Interviewer: The target is a DUF7674 family protein from Rhizobium.

Target sequence: MFEPLLEADPSFREKWERFQNEYRSEDELPLYLALSDFARHLIENLETGNTLRFDGIFDVVERWHVDGDPYVQEAATIGLLEDLQNTNLHREKTCPEDFLPWLRPATRVWWARVHEFWGSDTKPIGAL

Starting minibinder: MFEERRELYSEFRRNVNSTEEIRALSREELEEAKKMAEELLKYFDGPAGNYISAILKEIKKALQ

Structure prediction before any mutation:
Amino acid sequence: MFEPLLEADPSFREKWERFQNEYRSEDELPLYLALSDFARHLIENLETGNTLRFDGIFDVVERWHVDGDPYVQEAATIGLLEDLQNTNLHREKTCPEDFLPWLRPATRVWWARVHEFWGSDTKPIGAL
Amino acid sequence: MFEERRELYSEFRRNVNSTEEIRALSREELEEAKKMAEELLKYFDGPAGNYISAILKEIKKALQ
Repeated sequence: MFEPLLEADPSFREKWERFQNEYRSEDELPLYLALSDFARHLIENLETGNTLRFDGIFDVVERWHVDGDPYVQEAATIGLLEDLQNTNLHREKTCPEDFLPWLRPATRVWWARVHEFWGSDTKPIGAL
Repeated sequence: MFEERRELYSEFRRNVNSTEEIRALSREELEEAKKMAEELLKYFDGPAGNYISAILKEIKKALQ
């Protein structure tokens, strides 16, 4: 699940390992929190122009939406995509729409639904 | 009322996104975040509820 992401973006592996160690006594890792941290990592990389790995990263995210079990699919949307669209996490140099060039087909569908959710006139995510 | 719950969720997500943020909050800020999470859990289940619950767990750890 997370190993393909770390292969696509080795720069997150150190933080991931610290996260795993912190939660090693738990029955399950709080994946949503790890993905929230990863979203901040991606936004920082976007801001600094460090986007070489983004094609590989968003290939992994696409496979989470297409091939993931229900928990993985939900985590990818709620844990990652919602935070990438959180304007409080972007500074004046970036905005959520800057991620559009890397979004693959299934991810783009969910991205649009998250965008509608943030617009406050739409149904909650998951109410198809 | 539905718009108010969504606005509260949006505000919660903007301000409480990571374990690092939670650990940096003052006790007053942690208590406010705890109230927000508990109120949201009355209305959100499924994936959003799971996220809110995970954050609430970390908030409670920081308050002890």

Designer: Every structure and binding outcome here is a computed prediction, not a measurement.

Interviewer: What comes of changing the binder's arginine 14 to aspartate, alanine 54 to aspartate and lysine 61 to glutamine?

Designer: The variant ranks worse. Neither it nor the starting design has a reliable placement on the target, so contacts cannot explain why. The start remains the running best.

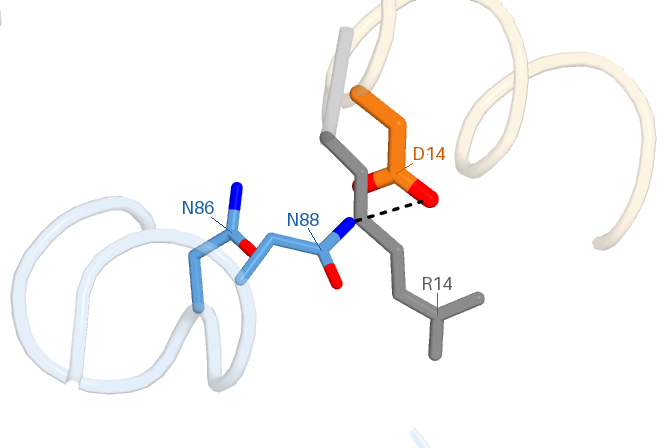
Arginine 14 to aspartate near target Asn86 and Asn88, with the old side chain gray, the new orange and target residues blue. Each close-up shows one of several predicted models, with close polar atoms joined by dashes; some don't hold up in repeat predictions, and the text doesn't count them.

Interviewer: And tyrosine 9 to phenylalanine, proline 47 to leucine and lysine 57 to arginine?

Designer: Predicted binding is essentially unchanged. There is still no dependable interface to interpret, and the start stays.

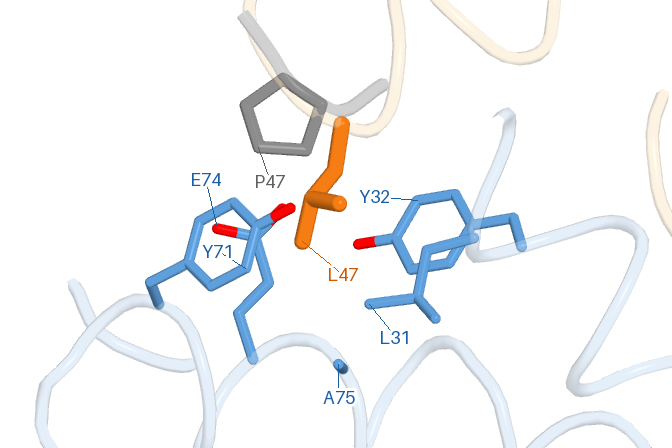
Proline 47 to leucine near target Tyr32 and Glu74, with the old binder overlaid on the new pose.

Interviewer: What about arginine 13 to glutamine, arginine 14 to alanine and proline 47 to alanine?

Designer: This ranks better and becomes the running best. A defined interface appears: binder Gln13 hydrogen-bonds to target Glu82 and Asn86. Binder Ala14 rests against target Asn88 and Leu89, its backbone bonding to Arg40, while Ala47 in the binder's fourth helix meets target Glu74 and Ile78. Shedding two long, positive side chains may let the first helix approach, but no mutation is tested alone.

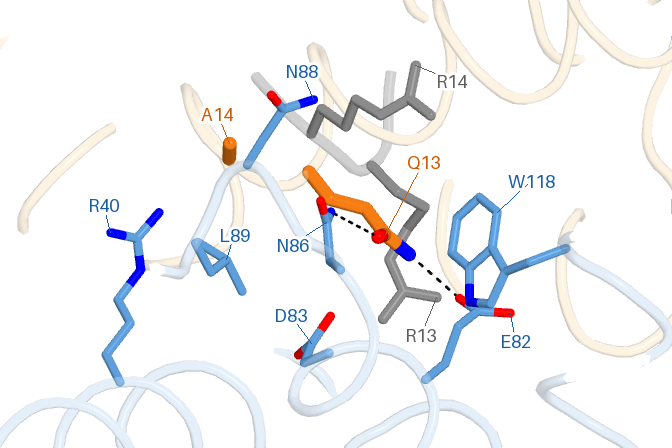
Arginine 13 to glutamine and arginine 14 to alanine, near target Arg40, Glu82 and Asn86.

Interviewer: From there, arginine 6 to histidine, glutamate 21 to leucine and alanine 54 to lysine?

Designer: It ranks about the same and is not kept. Binder His6 holds a backbone hydrogen bond at target Phe117 but loses those at Trp118 and Ser120, and Leu21 gives up the salt bridge to target Arg40. Gains may compensate: binder Lys54 leans on target Tyr32, and binder Asn17 bonds to target Asp83.

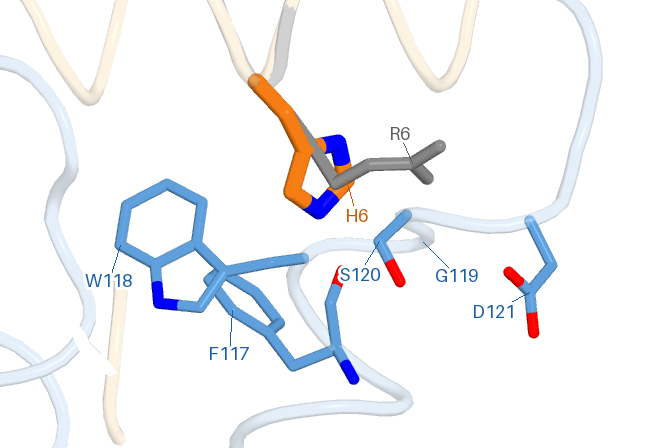
Arginine 6 to histidine beside target Phe117, Trp118 and Ser120.

Interviewer: How about glutamine 13 to arginine, phenylalanine 44 to lysine and aspartate 45 to glutamate?

Designer: Predicted binding is reduced, and the placement becomes uncertain. Possible costs are the glutamine's bonds to target Glu82 and Asn86, and the loop phenylalanine's aromatic contact with target Phe117.

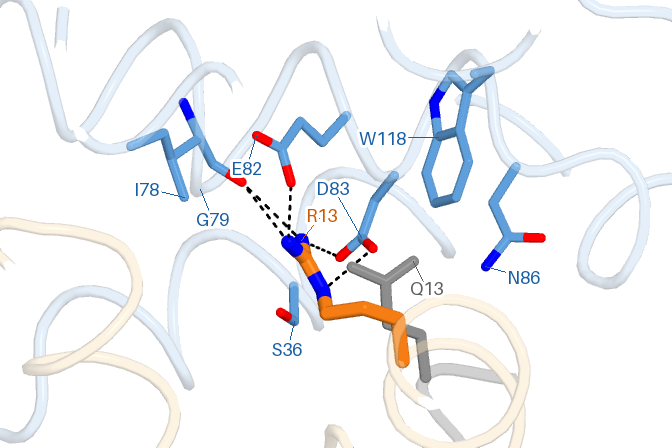
Glutamine 13 to arginine near target Glu82 and Asn86.

Interviewer: Arginine 23 to aspartate, alanine 48 to leucine and asparagine 50 to aspartate?

Designer: That ranks far worse, with no clear docking. The arginine pairs with target Glu22, and the asparagine hydrogen-bonds to target Glu74. Aspartates would face both acids with negative charge, so repulsion is a plausible cause.

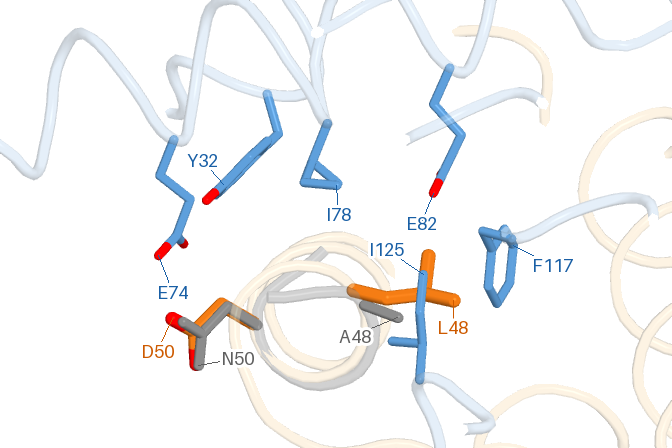
Alanine 48 to leucine and asparagine 50 to aspartate, overlaid on the earlier pose near target Glu74 and Ile78.

Interviewer: What happens with alanine 14 to arginine, asparagine 17 to aspartate and threonine 19 to isoleucine?

Designer: By the model, it is far less likely to bind, and its position is unresolved. Arginine may crowd target Asn88 and Leu89. The other mutations alter the loop residue bonded to target Ser36 and Arg40, and the second-helix residue lying against target Tyr23 and Leu33.

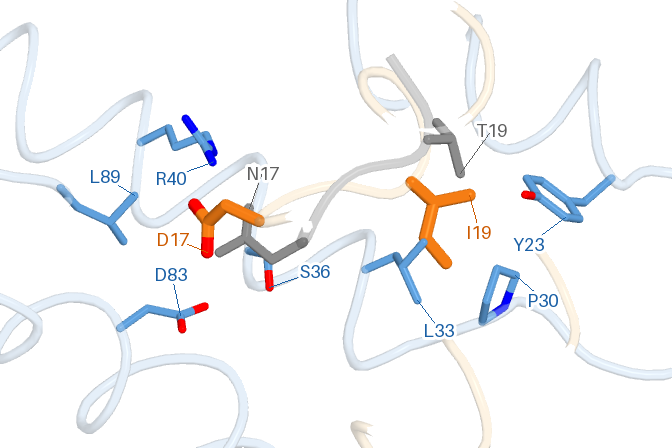
Asparagine 17 to aspartate and threonine 19 to isoleucine, overlaid on the earlier pose near target Tyr23, Ser36 and Arg40.

Interviewer: Take tyrosine 9 to glycine, glutamate 21 to methionine, alanine 47 to valine and glutamate 58 to leucine.

Designer: Predicted binding falls sharply, leaving no trustworthy pose. Glycine removes a ring that contacts target Glu82, Phe117 and Trp118. The glutamates' nonpolar replacements cannot supply their salt bridge to target Arg40 or hydrogen bond to Tyr23, and valine may crowd target Ile78.

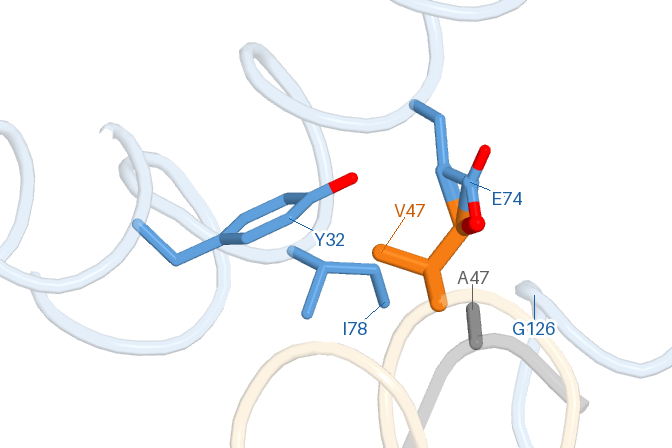
Alanine 47 to valine near target Glu74 and Ile78.

Interviewer: And tyrosine 9 to arginine, glutamate 20 to asparagine and arginine 23 to glycine?

Designer: The variant ranks worse and lacks a settled placement. Removing a negative charge near target Asp37 might help, but perhaps not enough to offset losing the tyrosine's packing and the salt bridge to target Glu22.

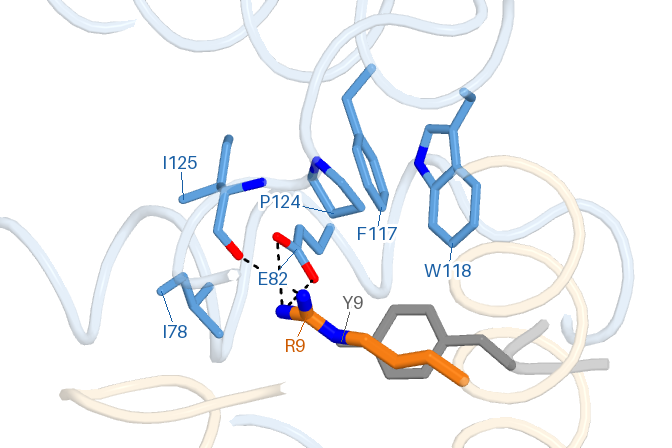
Tyrosine 9 to arginine near target Glu82, Phe117 and Trp118.

Interviewer: What of tyrosine 9 to proline, glutamate 11 to methionine and phenylalanine 44 to tyrosine?

Designer: It ranks far worse, without a reliable interface. Proline removes the same ring and probably disrupts the first helix. The glutamate only grazes target Asn88, while the added hydroxyl at 44 could disturb contact with target Phe117.

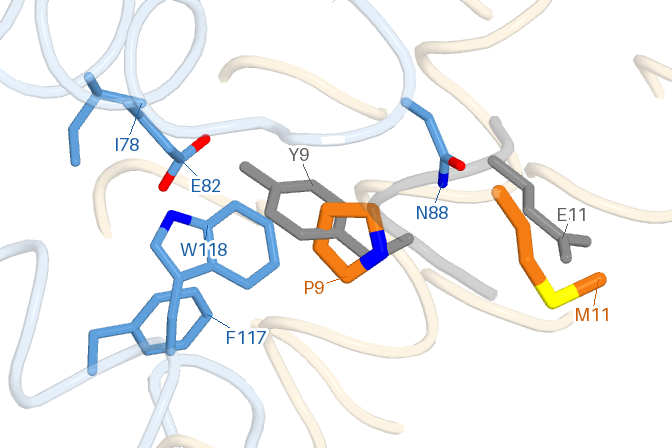
Tyrosine 9 to proline and glutamate 11 to methionine, overlaid on the earlier pose near target Asn88 and Trp118.

Interviewer: Asparagine 17 to valine with aspartate 45 to tyrosine?

Designer: Predicted binding is greatly reduced, and the docking is unclear. Valine's side chain cannot reproduce the asparagine's hydrogen bond to target Arg40. The aspartate only skims target Gly126 and Ala127, though a bulky ring there could also matter.

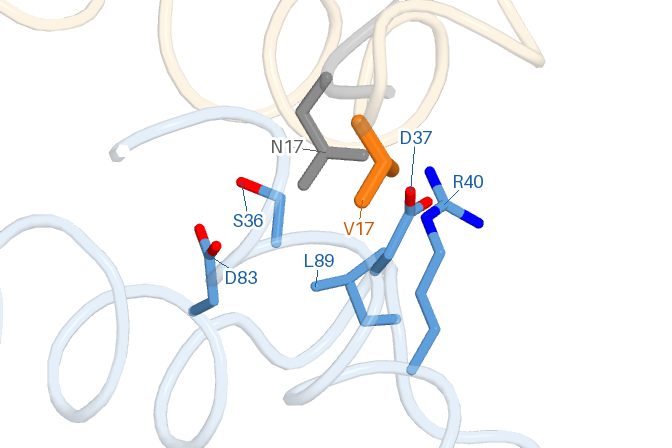
Asparagine 17 to valine, overlaid on the earlier pose near target Ser36 and Arg40.

Interviewer: How about asparagine 17 to lysine, tyrosine 43 to arginine, alanine 47 to glutamine and alanine 54 to glycine?

Designer: The model finds it much less likely to bind and cannot place it firmly. Lysine may repel target Arg40, glutamine may be too large beside target Glu74 and Ile78, and glycine may loosen the fourth helix. The replaced tyrosine has no consistent target contact.

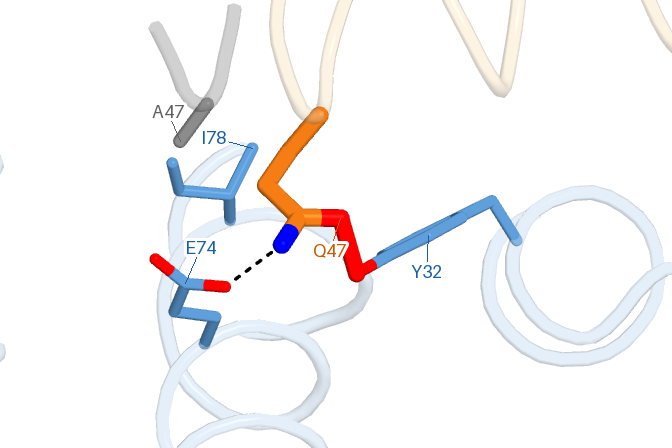
Alanine 47 to glutamine near target Tyr32, Glu74 and Ile78.

Interviewer: Arginine 6 to tryptophan, glutamine 13 to tyrosine and threonine 19 to methionine?

Designer: This ranks far worse, with the pose in doubt. The arginine bonds to the target backbone at Phe117, Trp118 and Ser120, and the glutamine to target Glu82 and Asn86. Large, rigid rings may fit these polar sites poorly.

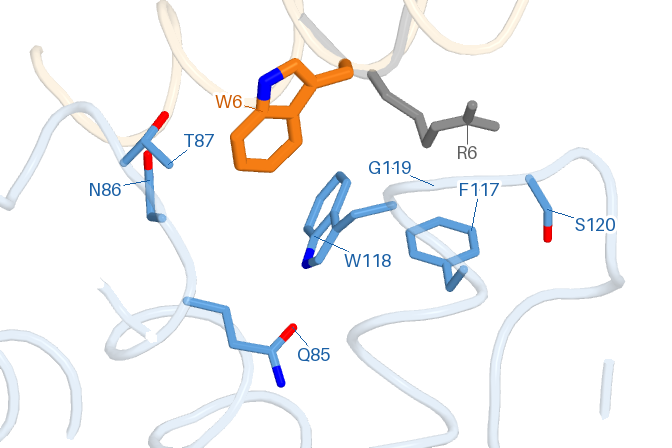
Arginine 6 to tryptophan near target Phe117, Trp118 and Ser120.

Interviewer: And glutamate 11 to asparagine, serine 18 to aspartate and arginine 23 to lysine?

Designer: Predicted binding drops steeply, and no clear interface remains. The serine hydrogen-bonds to target Asp37, which aspartate would probably repel. Lysine keeps the positive charge but may reach target Glu22 less well.

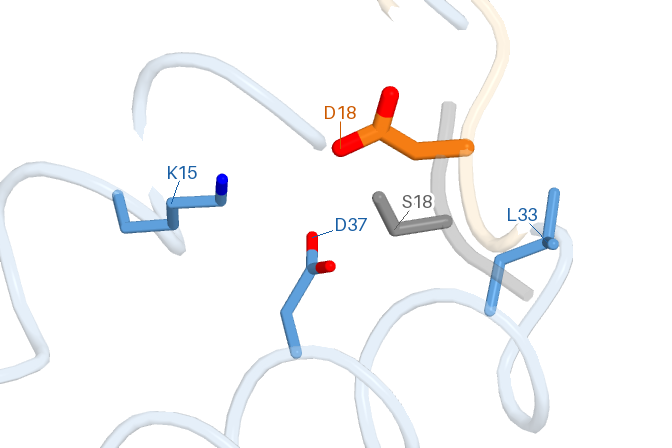
Serine 18 to aspartate near target Leu33 and Asp37.

Interviewer: What about phenylalanine 2 to asparagine and serine 18 to threonine?

Designer: It ranks better, and both mutations enter the running best. Binder Thr18 nestles against target Ser36 and Asp37 in place of the serine's hydrogen bond, so its extra methyl may improve the fit. However, position 2 loses contact with target Asp121 and Pro124, so the contacts explain the gain only partly.

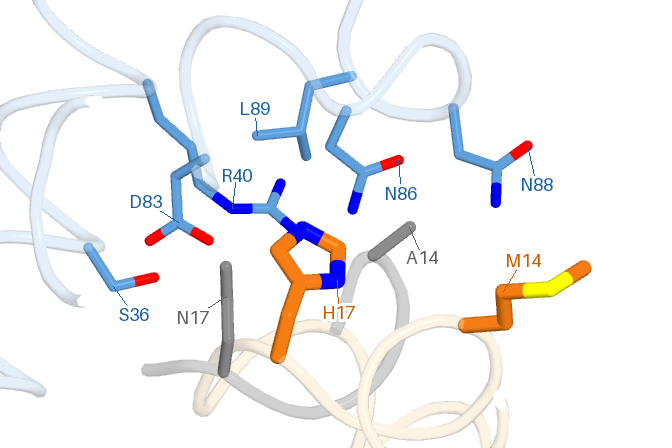
Asparagine 17 to histidine and alanine 14 to methionine near target Arg40 and Leu89.

Interviewer: Before that pair is added, what do alanine 14 to methionine, asparagine 17 to histidine and glutamate 21 to aspartate do?

Designer: That variant, which precedes the pair, ranks far worse than the running best at that point and has no dependable pose. The larger side chains may crowd target Ser36, Asn88 and Leu89, while the shorter acid may fall short of target Arg40. Those mutations are dropped, and the design with binder Asn2 and Thr18 goes forward.

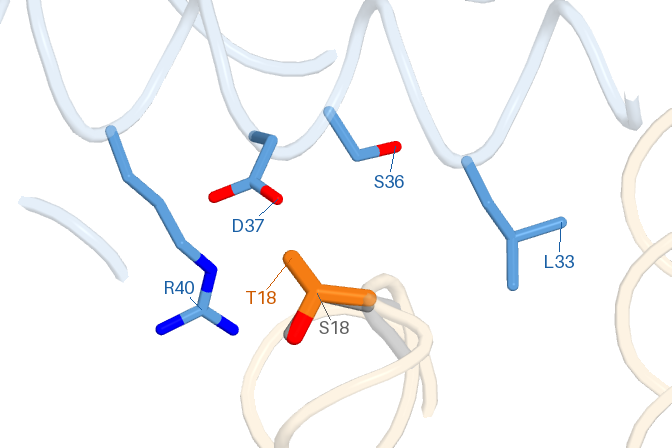
Serine 18 to threonine near target Ser36 and Asp37.

Interviewer: On that design, glutamine 13 to methionine, asparagine 17 to serine and tyrosine 51 to lysine?

Designer: Predicted binding improves, and all three carry forward. Binder Lys51 keeps the tyrosine's packing against target Tyr32 and Ile78, and exchanges hydrogen bonds to Ser36 and Asp83 for salt bridges with Glu82 and Asp83 and a bond to Ile78's backbone. Its hydrocarbon stem and charged tip seem suited to this mixed patch. Binder Ser17 bonds to target Ser36 and Arg40. Binder Met13 loses the glutamine's bonds, but its backbone engages target Arg40.

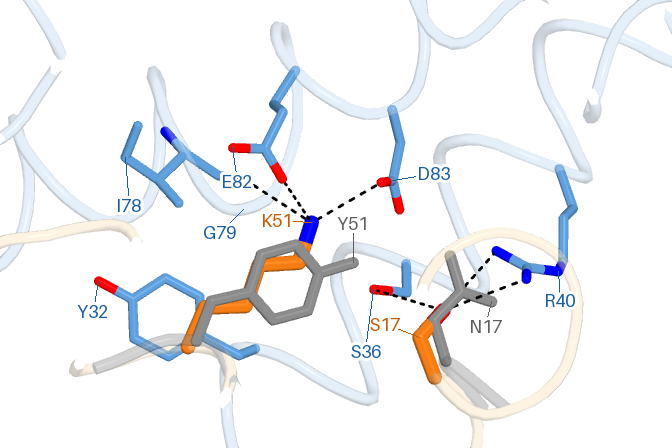
Tyrosine 51 to lysine and asparagine 17 to serine near target Ser36, Glu82 and Asp83.

Interviewer: Then glutamate 3 to lysine, arginine 6 to lysine, serine 10 to glutamine and alanine 48 to isoleucine?

Designer: By the model, this is more likely to bind, making it the running best. Binder Ile48 reaches target Ile78 and Phe117, where alanine hardly meets Ile78, plausibly burying more nonpolar surface. Binder Gln10 bonds to target Asn86 and Thr87 rather than Asn86 and Asn88. Binder Lys6 still engages the target backbone, at Phe117 and Ser120, and position 3 stays peripheral.

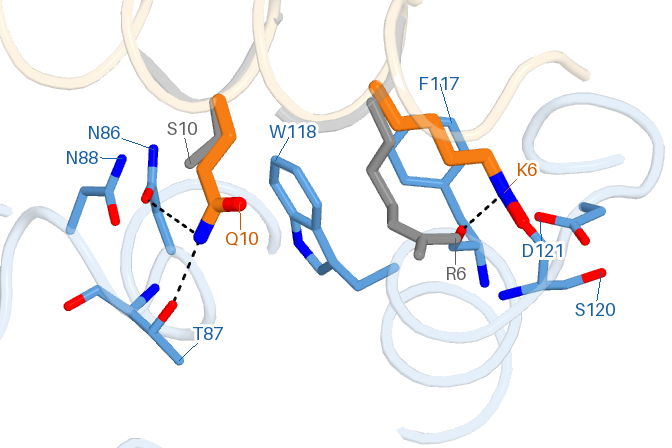
Serine 10 to glutamine and arginine 6 to lysine near target Asn86, Thr87 and Phe117.

Interviewer: And asparagine 2 to arginine, glutamate 11 to lysine and glycine 49 to arginine?

Designer: The variant ranks better and is kept, though the contacts do not show why. Binder Arg2 just brushes target Asp121, Lys11 loses the bond to target Asn88, and Arg49 has no stable partner. Binder Lys6 gains packing against target Trp118, while binder Gln10 loses its side-chain hydrogen bonds. Added positive charge might suit this acidic target, or replacing glycine might steady the helix.

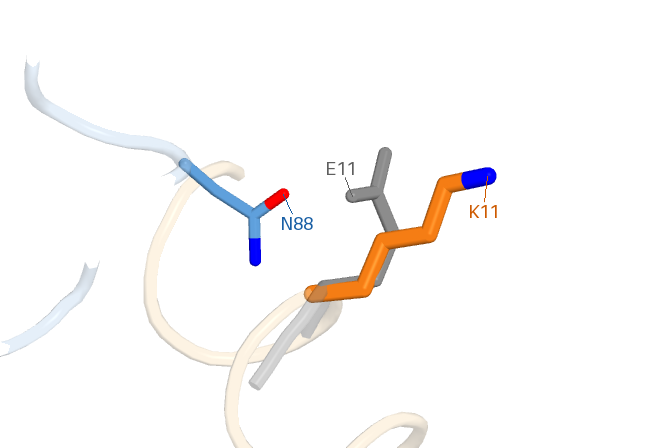
Glutamate 11 to lysine beside target Asn88.

Interviewer: Which design is best overall?

Designer: That one, which ranks far better than the start and has a confidently predicted interface: MRKERKELYQKFMANVSTTEEIRALSREELEEAKKMAEELLKYFDGAIRNKISAILKEIKKALQ

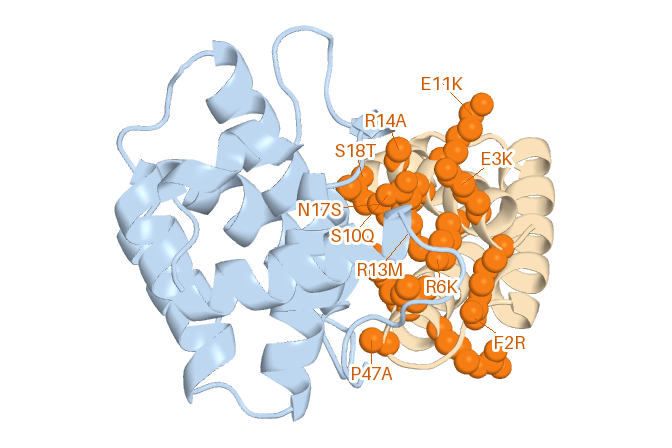
The final complex, with the target pale blue, the binder pale orange and side chains differing from the start as orange spheres.

Interviewer: So what does this target want from a binder?

Designer: Mutations come in groups, so individual preferences are inferred. In the binder's first helix, the predictions favor a long positive residue at 6 for the target backbone around Phe117, tyrosine at 9 against Glu82 and Trp118, glutamine at 10 near Asn86, a flexible neutral residue at 13 and alanine at 14. Next they favor small, neutral, polar residues at 17 through 19, facing target Ser36, Asp37, Arg40 and Tyr23, with binder Glu21 and Arg23 pairing with target Arg40 and Glu22.

In the fourth helix, they favor binder Ala47 and Ile48 against target Ile78, Asn50 for target Glu74, Lys51 for target Glu82 and Asp83, Glu58 for target Tyr23 and Lys61 for target Glu26. They disfavor acids at binder positions 18, 23 and 50, bulk at 14, 17 and 47, and glycine, proline or arginine in place of the ring at 9.